We begin with an 88-residue helical minibinder that has no dependable modelled position on its target, a GCN5-related N-acetyltransferase from Flavobacteriales.

Here is the target: MEIRIELQENDQQKEFFLYDGDKKIGELTFSVKDGYMIINHTGVNVEYRGQGLAEKLVLKGIDYAKENNLKIRPYCSYVSNYMMKHPEYQDIL

And here is the starting design: MSEEQKREFAKKLIYQIKEEVYKGENSPKEFNKEKFIDMLDLNFDYSKLEELEYIKEFLESDEEIKSNKELYKIIKERLDKRLKELRQ

Modelled complex:
Amino acid sequence: MEIRIELQENDQQKEFFLYDGDKKIGELTFSVKDGYMIINHTGVNVEYRGQGLAEKLVLKGIDYAKENNLKIRPYCSYVSNYMMKHPEYQDIL
Amino acid sequence: MSEEQKREFAKKLIYQIKEEVYKGENSPKEFNKEKFIDMLDLNFDYSKLEELEYIKEFLESDEEIKSNKELYKIIKERLDKRLKELRQ
């Protein structure tokens, strides 16, 4: 299993795509506005769940927010739940 | 966690997933069962055994969820499936 994450973007939104080799197996969708990283979707293909891969996407998003001096607006349940359980990230909310 | 904190944790998670599936325009939207299942499964995969037990207790005590038999059935099926996986 060769897991990697790539950033892709268009005029309206950005996505981190999670790959296993050449196969796209998940995504985290967001936009950047007024100093905020607005995360509105996180998904992992059902056959790849239970392996901590959604966490890899969230951690990539947190790194992106820090690198770009952004605060996070977690509008999807997974990221909101993740950050609620990890008080070390409270200062970027 | 206190009993109140356990209940609030479970309530926030379940209701946020529910809101995520129904959010949109001012008019009522049709329930998207498949998206609801996907979001339940994604969140439950991240959850620890003890947190899933809190959610189980919440399901049996929350009157709004219990009165909505379709939602209750879906949540319980996905929760029980994940609990079985973790207990093996």

Every structure is a computed model, and every binding outcome is predicted from those models rather than measured. Each mutation is made in the best binder so far, which I call the working design.

We start with M39->R. Its predicted effect is to strengthen binding greatly. The binder now takes a definite position, with R39, on its second helix, hydrogen-bonding to the backbone of target T42. Methionine's side chain cannot make that bond, which may outweigh the like charge of nearby target R49. This mutant becomes the working design.

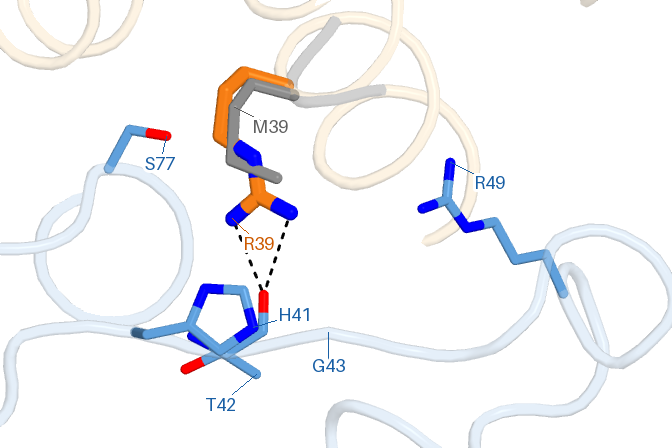
M39->R beside target T42 and R49, with the old side chain gray, the new one orange and target residues blue. The close-ups each come from a single predicted structure, whose polar contacts are dashed; the text counts only contacts that most of the models share.

Applied to the working design, D45->Y + Y46->I is predicted to strongly disfavor binding. On helix 2, D45 rests against target R49 and G50, while Y46 contacts target E55, Y78, Y82 and K85 and hydrogen-bonds to target H86. The mutant has no reliable placement. Losing the tyrosine is a plausible cause, but the mutations come together, and we keep neither.

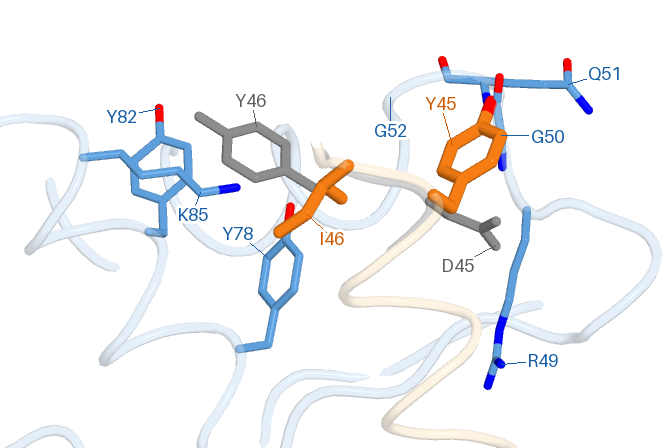
D45->Y + Y46->I, laid onto the earlier pose, near target R49, G50, Y78 and K85.

L13->P yields a binder expected to grip the target far less firmly. L13, on helix 1, lies against target N81 and hydrogen-bonds to it through its own backbone. With proline, the model cannot place the binder, probably because proline distorts the helix. Leucine stays.

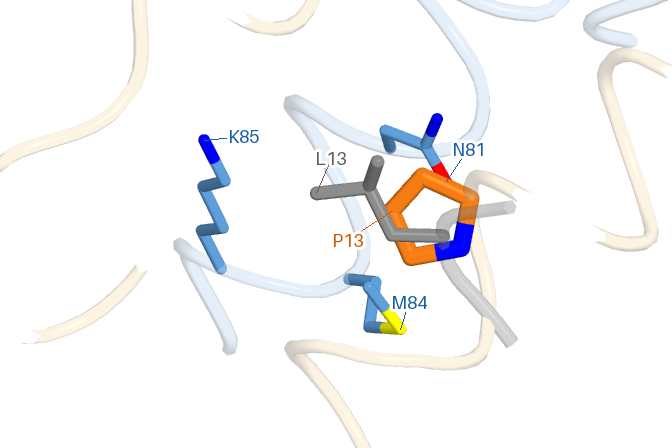
L13->P, laid onto the earlier pose, near target N81, M84 and K85.

The K12->I + R82->H mutant is expected to show much weaker binding than the working design. Beforehand, binder K12 on helix 1 leans on target M84, and binder R82 on helix 5 just grazes target G50. Afterward there is no settled pose to tell us which mutation matters, and both are dropped.

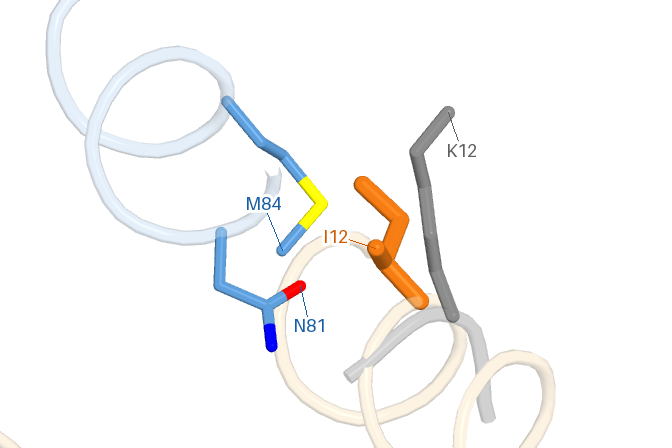
K12->I, laid onto the earlier pose, near target N81 and M84.

Applied to this binder, R39->M + Y46->D is predicted to be roughly neutral for binding. The restored methionine only brushes target T42 and S77. Binder D46 trades tyrosine's broad contacts for packing and a hydrogen bond with target Y78, and binder N43 loses its bond to target N81. Since this mutant is simply the starting design with D46, the aspartate seems to offer another way of seating the binder. We continue with R39 and Y46.

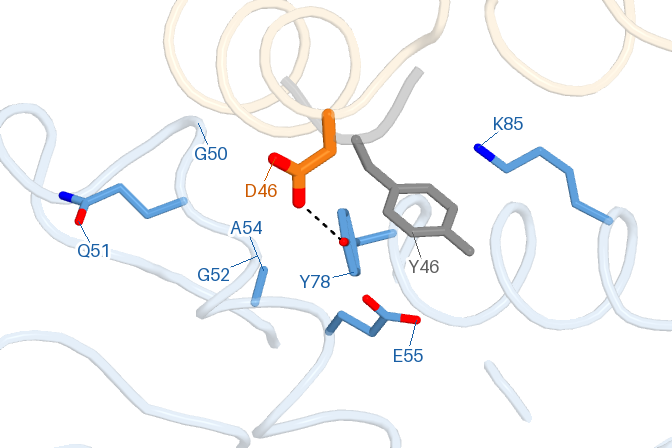
Y46->D among target E55, Y78 and K85.

What K12->I alone does to predicted binding is weaken it. Either side chain lies against target M84. Binder E51 gains contact with target K85 as binder F9 loses it, and binder N43 loses its hydrogen bond to target N81, so the cost may be indirect. The steeper fall of the earlier pair suggests that R82->H added harm. We keep lysine.

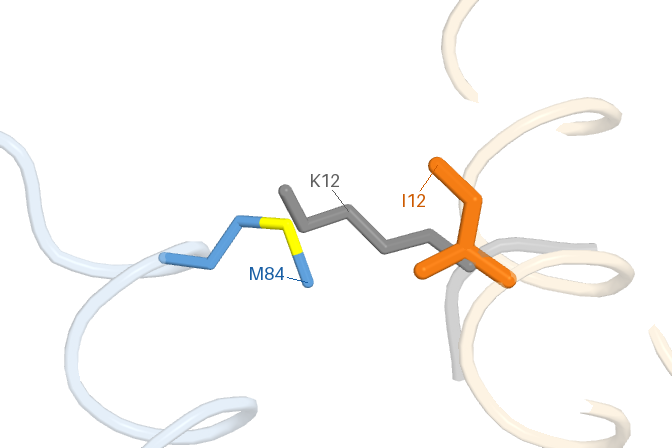
K12->I beside target M84.

In the working design, D38->E is computed to disfavor binding. This helix 2 residue keeps its salt bridge to target R49, but its backbone hydrogen bond to that arginine gives way to packing. Binder Q16 and N43 gain contacts around target S77, while the binder's contacts with target Y78 and E55 thin out. The longer side chain may shift the helix, and aspartate stays.

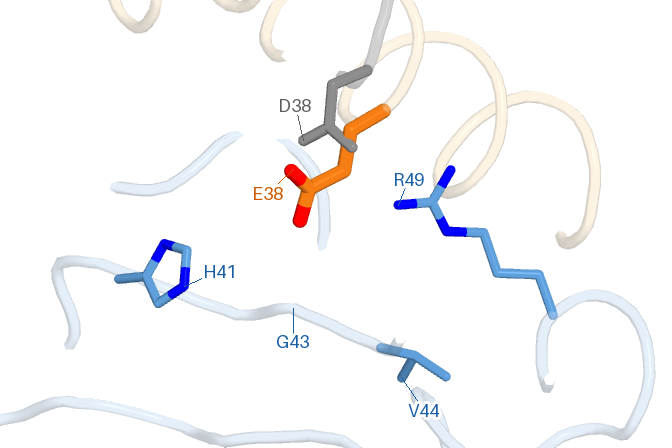
D38->E near target H41, G43, V44 and R49.

N43->R yields a binder predicted to hold the target much less firmly. N43, on helix 2, hydrogen-bonds to target S77 and N81 and sits against target Y78. The mutant finds no convincing position, perhaps because arginine is too long for this snug polar site. We retain asparagine.

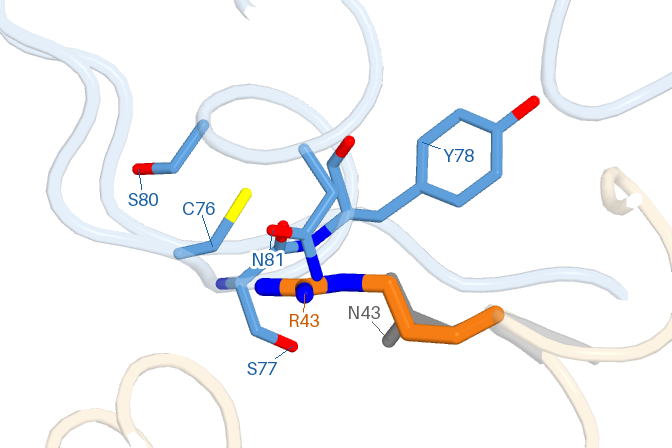
N43->R, laid onto the earlier pose, near target S77, Y78 and N81.

The D38->Q mutant is expected to bind far more weakly than the working design. Neutral glutamine cannot reproduce aspartate's salt bridge to target R49, and the binder's placement becomes uncertain. Glutamate, of similar length, costs less, which points to charge being important here. D38 remains.

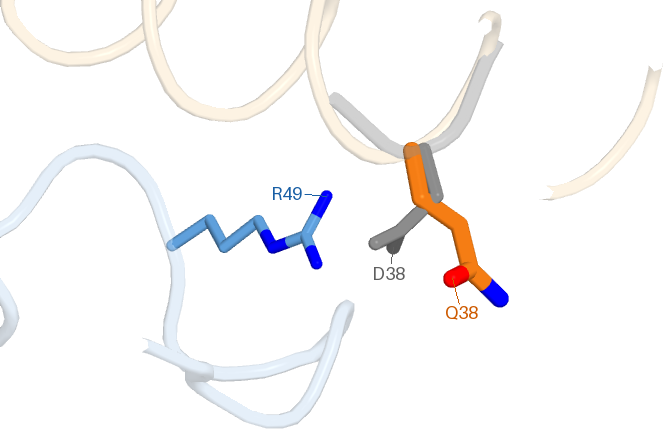
D38->Q, laid onto the earlier pose, beside target R49.

Applied together, K29->G + S47->N is predicted to benefit binding. Both positions lie in binder loops, and 29 has no lasting target contact either way. Where S47 only skims target K85, N47 hydrogen-bonds to target N81. Elsewhere the binder gains contacts with target S77, S80 and N81 and sheds some with target R49 and K85. The new amide bond is an appealing explanation, though neither mutation is tested alone. Both go forward.

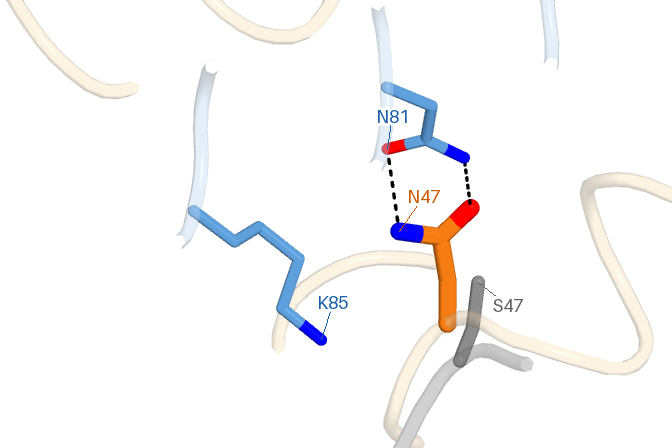
S47->N near target N81 and K85.

What V21->G does to modelled binding is strengthen it. Neither residue at this helix 1 position steadily touches the target, and the only contact change is that binder I17 leaves target S77. The contacts do not explain the gain, but G21 joins the working design.

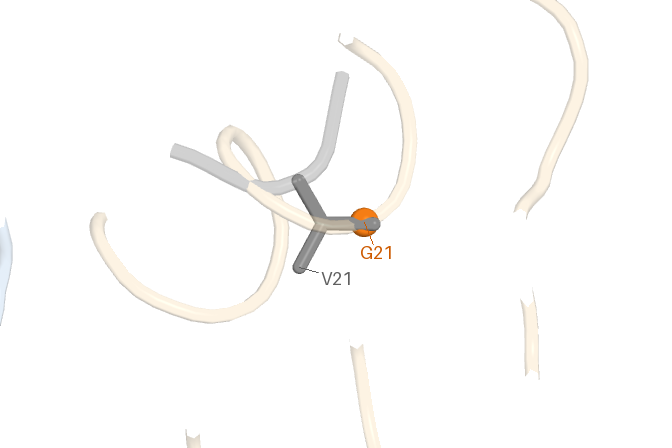
V21->G, with no target residue close enough to draw.

Applied to the working design, F9->N disfavors predicted binding. Both side chains reach from helix 1 to target M84. Binder N43 gains contact with target Y78, while binder Y46 loses target E55. A small polar amide is probably a poorer partner for methionine than an aromatic ring, and we keep phenylalanine.

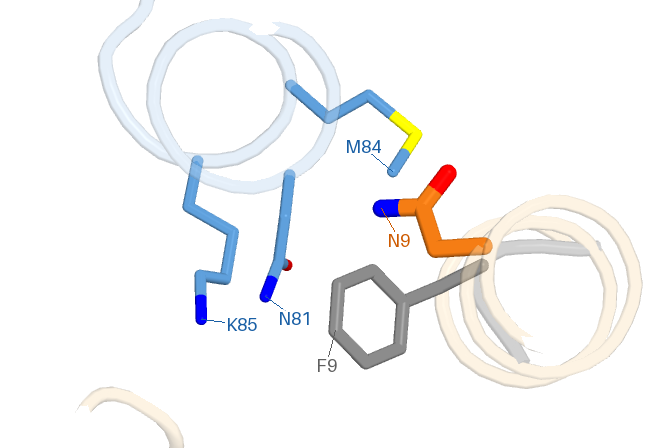
F9->N near target N81, M84 and K85.

L42->Q + N43->V yields a binder computed to grip far less firmly. On helix 2, Q42 keeps leucine's contacts with target R49 and Y78 and adds hydrogen bonds to the backbone of target T42 and V44. V43 still touches target S77 but cannot make asparagine's bonds to target S77 and N81, and binder D45 loses its bond to target G50. The new bonds apparently do not repay the losses, so the pair is set aside.

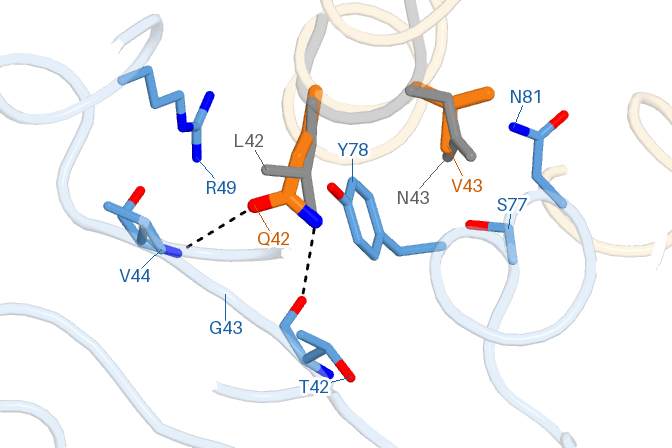
L42->Q + N43->V among target T42, V44, R49, S77, Y78 and N81.

The Q16->M + K35->F mutant is expected to show stronger binding than the working design. On helix 1, Q16 touches target S77 and hydrogen-bonds to target S80 and the backbone of target P74. M16 instead lies along target Y75, C76, S77 and S80. On helix 2, F35 just reaches target H41, where lysine made no steady contact. Methionine's broader packing seems the likelier contributor, but the effects are not separated. We carry both forward.

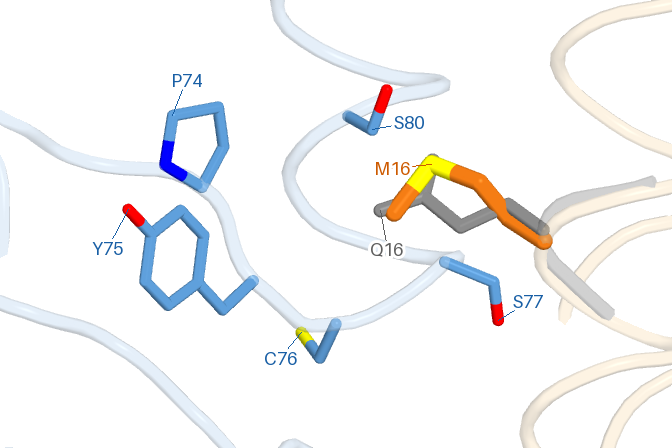
Q16->M beside target P74, Y75, C76, S77 and S80.

In this binder, Y46->T + E51->Q is predicted to be highly detrimental to binding. Threonine touches target Y78 and makes a backbone hydrogen bond to target K85, but gives up tyrosine's reach to target E55, N81, Y82 and H86. On helix 3, Q51 still meets target K85, without glutamate's salt bridge. Either loss could matter, and neither mutation is kept.

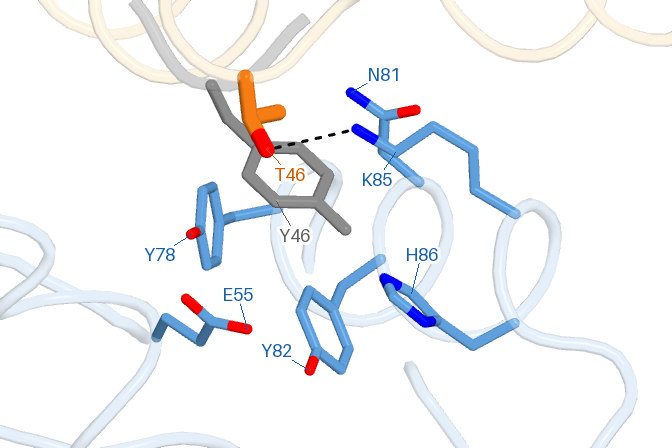
Y46->T among target E55, Y78, N81, Y82, K85 and H86.

What N43->L + Y46->W does to predicted binding is weaken it sharply, leaving no trustworthy pose. Leucine cannot supply asparagine's hydrogen bonds to target S77 and N81, and tryptophan may be too bulky for tyrosine's place by target Y78 and Y82. We cannot divide the blame, and the working design stands.

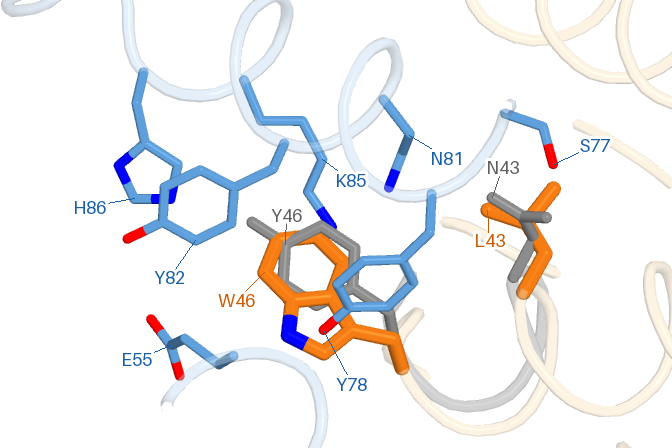
N43->L + Y46->W near target S77, Y78, N81, Y82 and H86.

Applied to the working design, E20->K is predicted to disfavor binding heavily. From helix 1, E20 hydrogen-bonds to both the backbone and side chain of target S77, whereas lysine bonds to the backbone of target Y75. A carboxylate probably suits that serine because it begins a helix, where exposed backbone amides welcome negative charge. Glutamate stays.

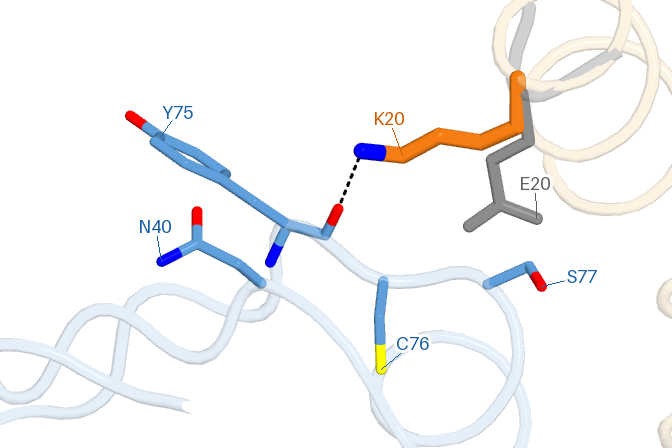
E20->K near target Y75, C76 and S77.

D38->T yields a binder with a looser predicted grip. The salt bridge to target R49 disappears, threonine makes no lasting contact, and binder L42 also slips off that arginine. Threonine costs less than glutamine did in an earlier design, so charge may not be the whole story. We keep aspartate.

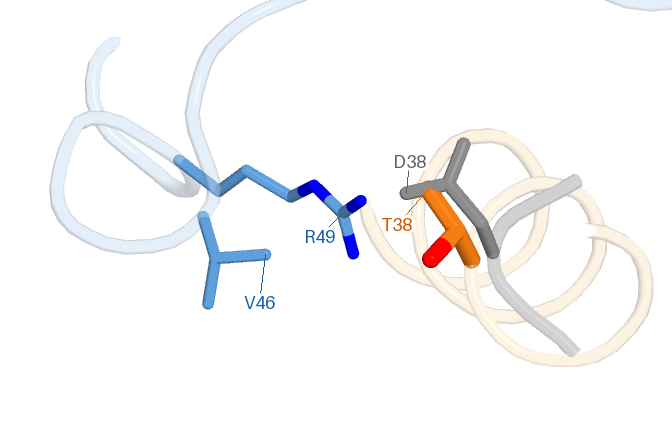
D38->T near target V46 and R49.

The L42->D mutant is expected to show far weaker binding than the working design. Aspartate gains a salt bridge to target R49 but loses leucine's contact with target Y78, which binder N43 also leaves. Nonpolar cover for that ring seems worth more than another charge pair, and leucine stays.

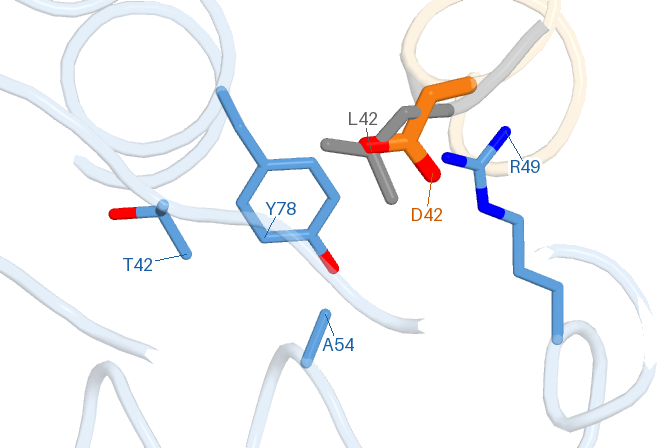
L42->D among target T42, R49, A54 and Y78.

The best design overall therefore carries M39->R + K29->G + S47->N + V21->G + Q16->M + K35->F. It has a confidently modelled interface and is predicted to bind far better than the start.

Here is its sequence: MSEEQKREFAKKLIYMIKEEGYKGENSPGEFNKEFFIDRLDLNFDYNKLEELEYIKEFLESDEEIKSNKELYKIIKERLDKRLKELRQ

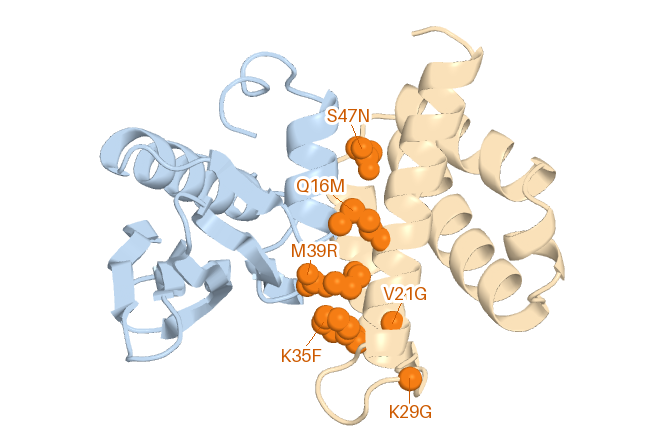
The whole final complex, with the target pale blue, the binder pale orange and side chains that differ from the start as orange spheres.

So what does this target want? On the binder's second helix, the predictions favor a short acid at 38 for target R49, leucine at 42 against target Y78, and asparagine at 43 bonding to target S77 and N81. They also favor arginine at 39 for the backbone of target T42, with tyrosine at 46 reaching target Y78, Y82 and H86, although methionine at 39 with aspartate at 46 does about as well in an early design.

On helix 1, they favor an aromatic ring at 9 and lysine at 12 by target M84, helix-friendly leucine at 13, and an acid at 20 for target S77. Binder M16, N47 and E51 add packing, a hydrogen bond and a salt bridge, with support only from paired mutations, while glycine at 21 helps for no evident reason.

The predictions argue against proline at binder position 13, positive charge at 20, a longer or neutral residue at 38, an acid at 42 and arginine at 43. In these models, a new hydrogen bond or salt bridge always has to be weighed against the contacts it displaces.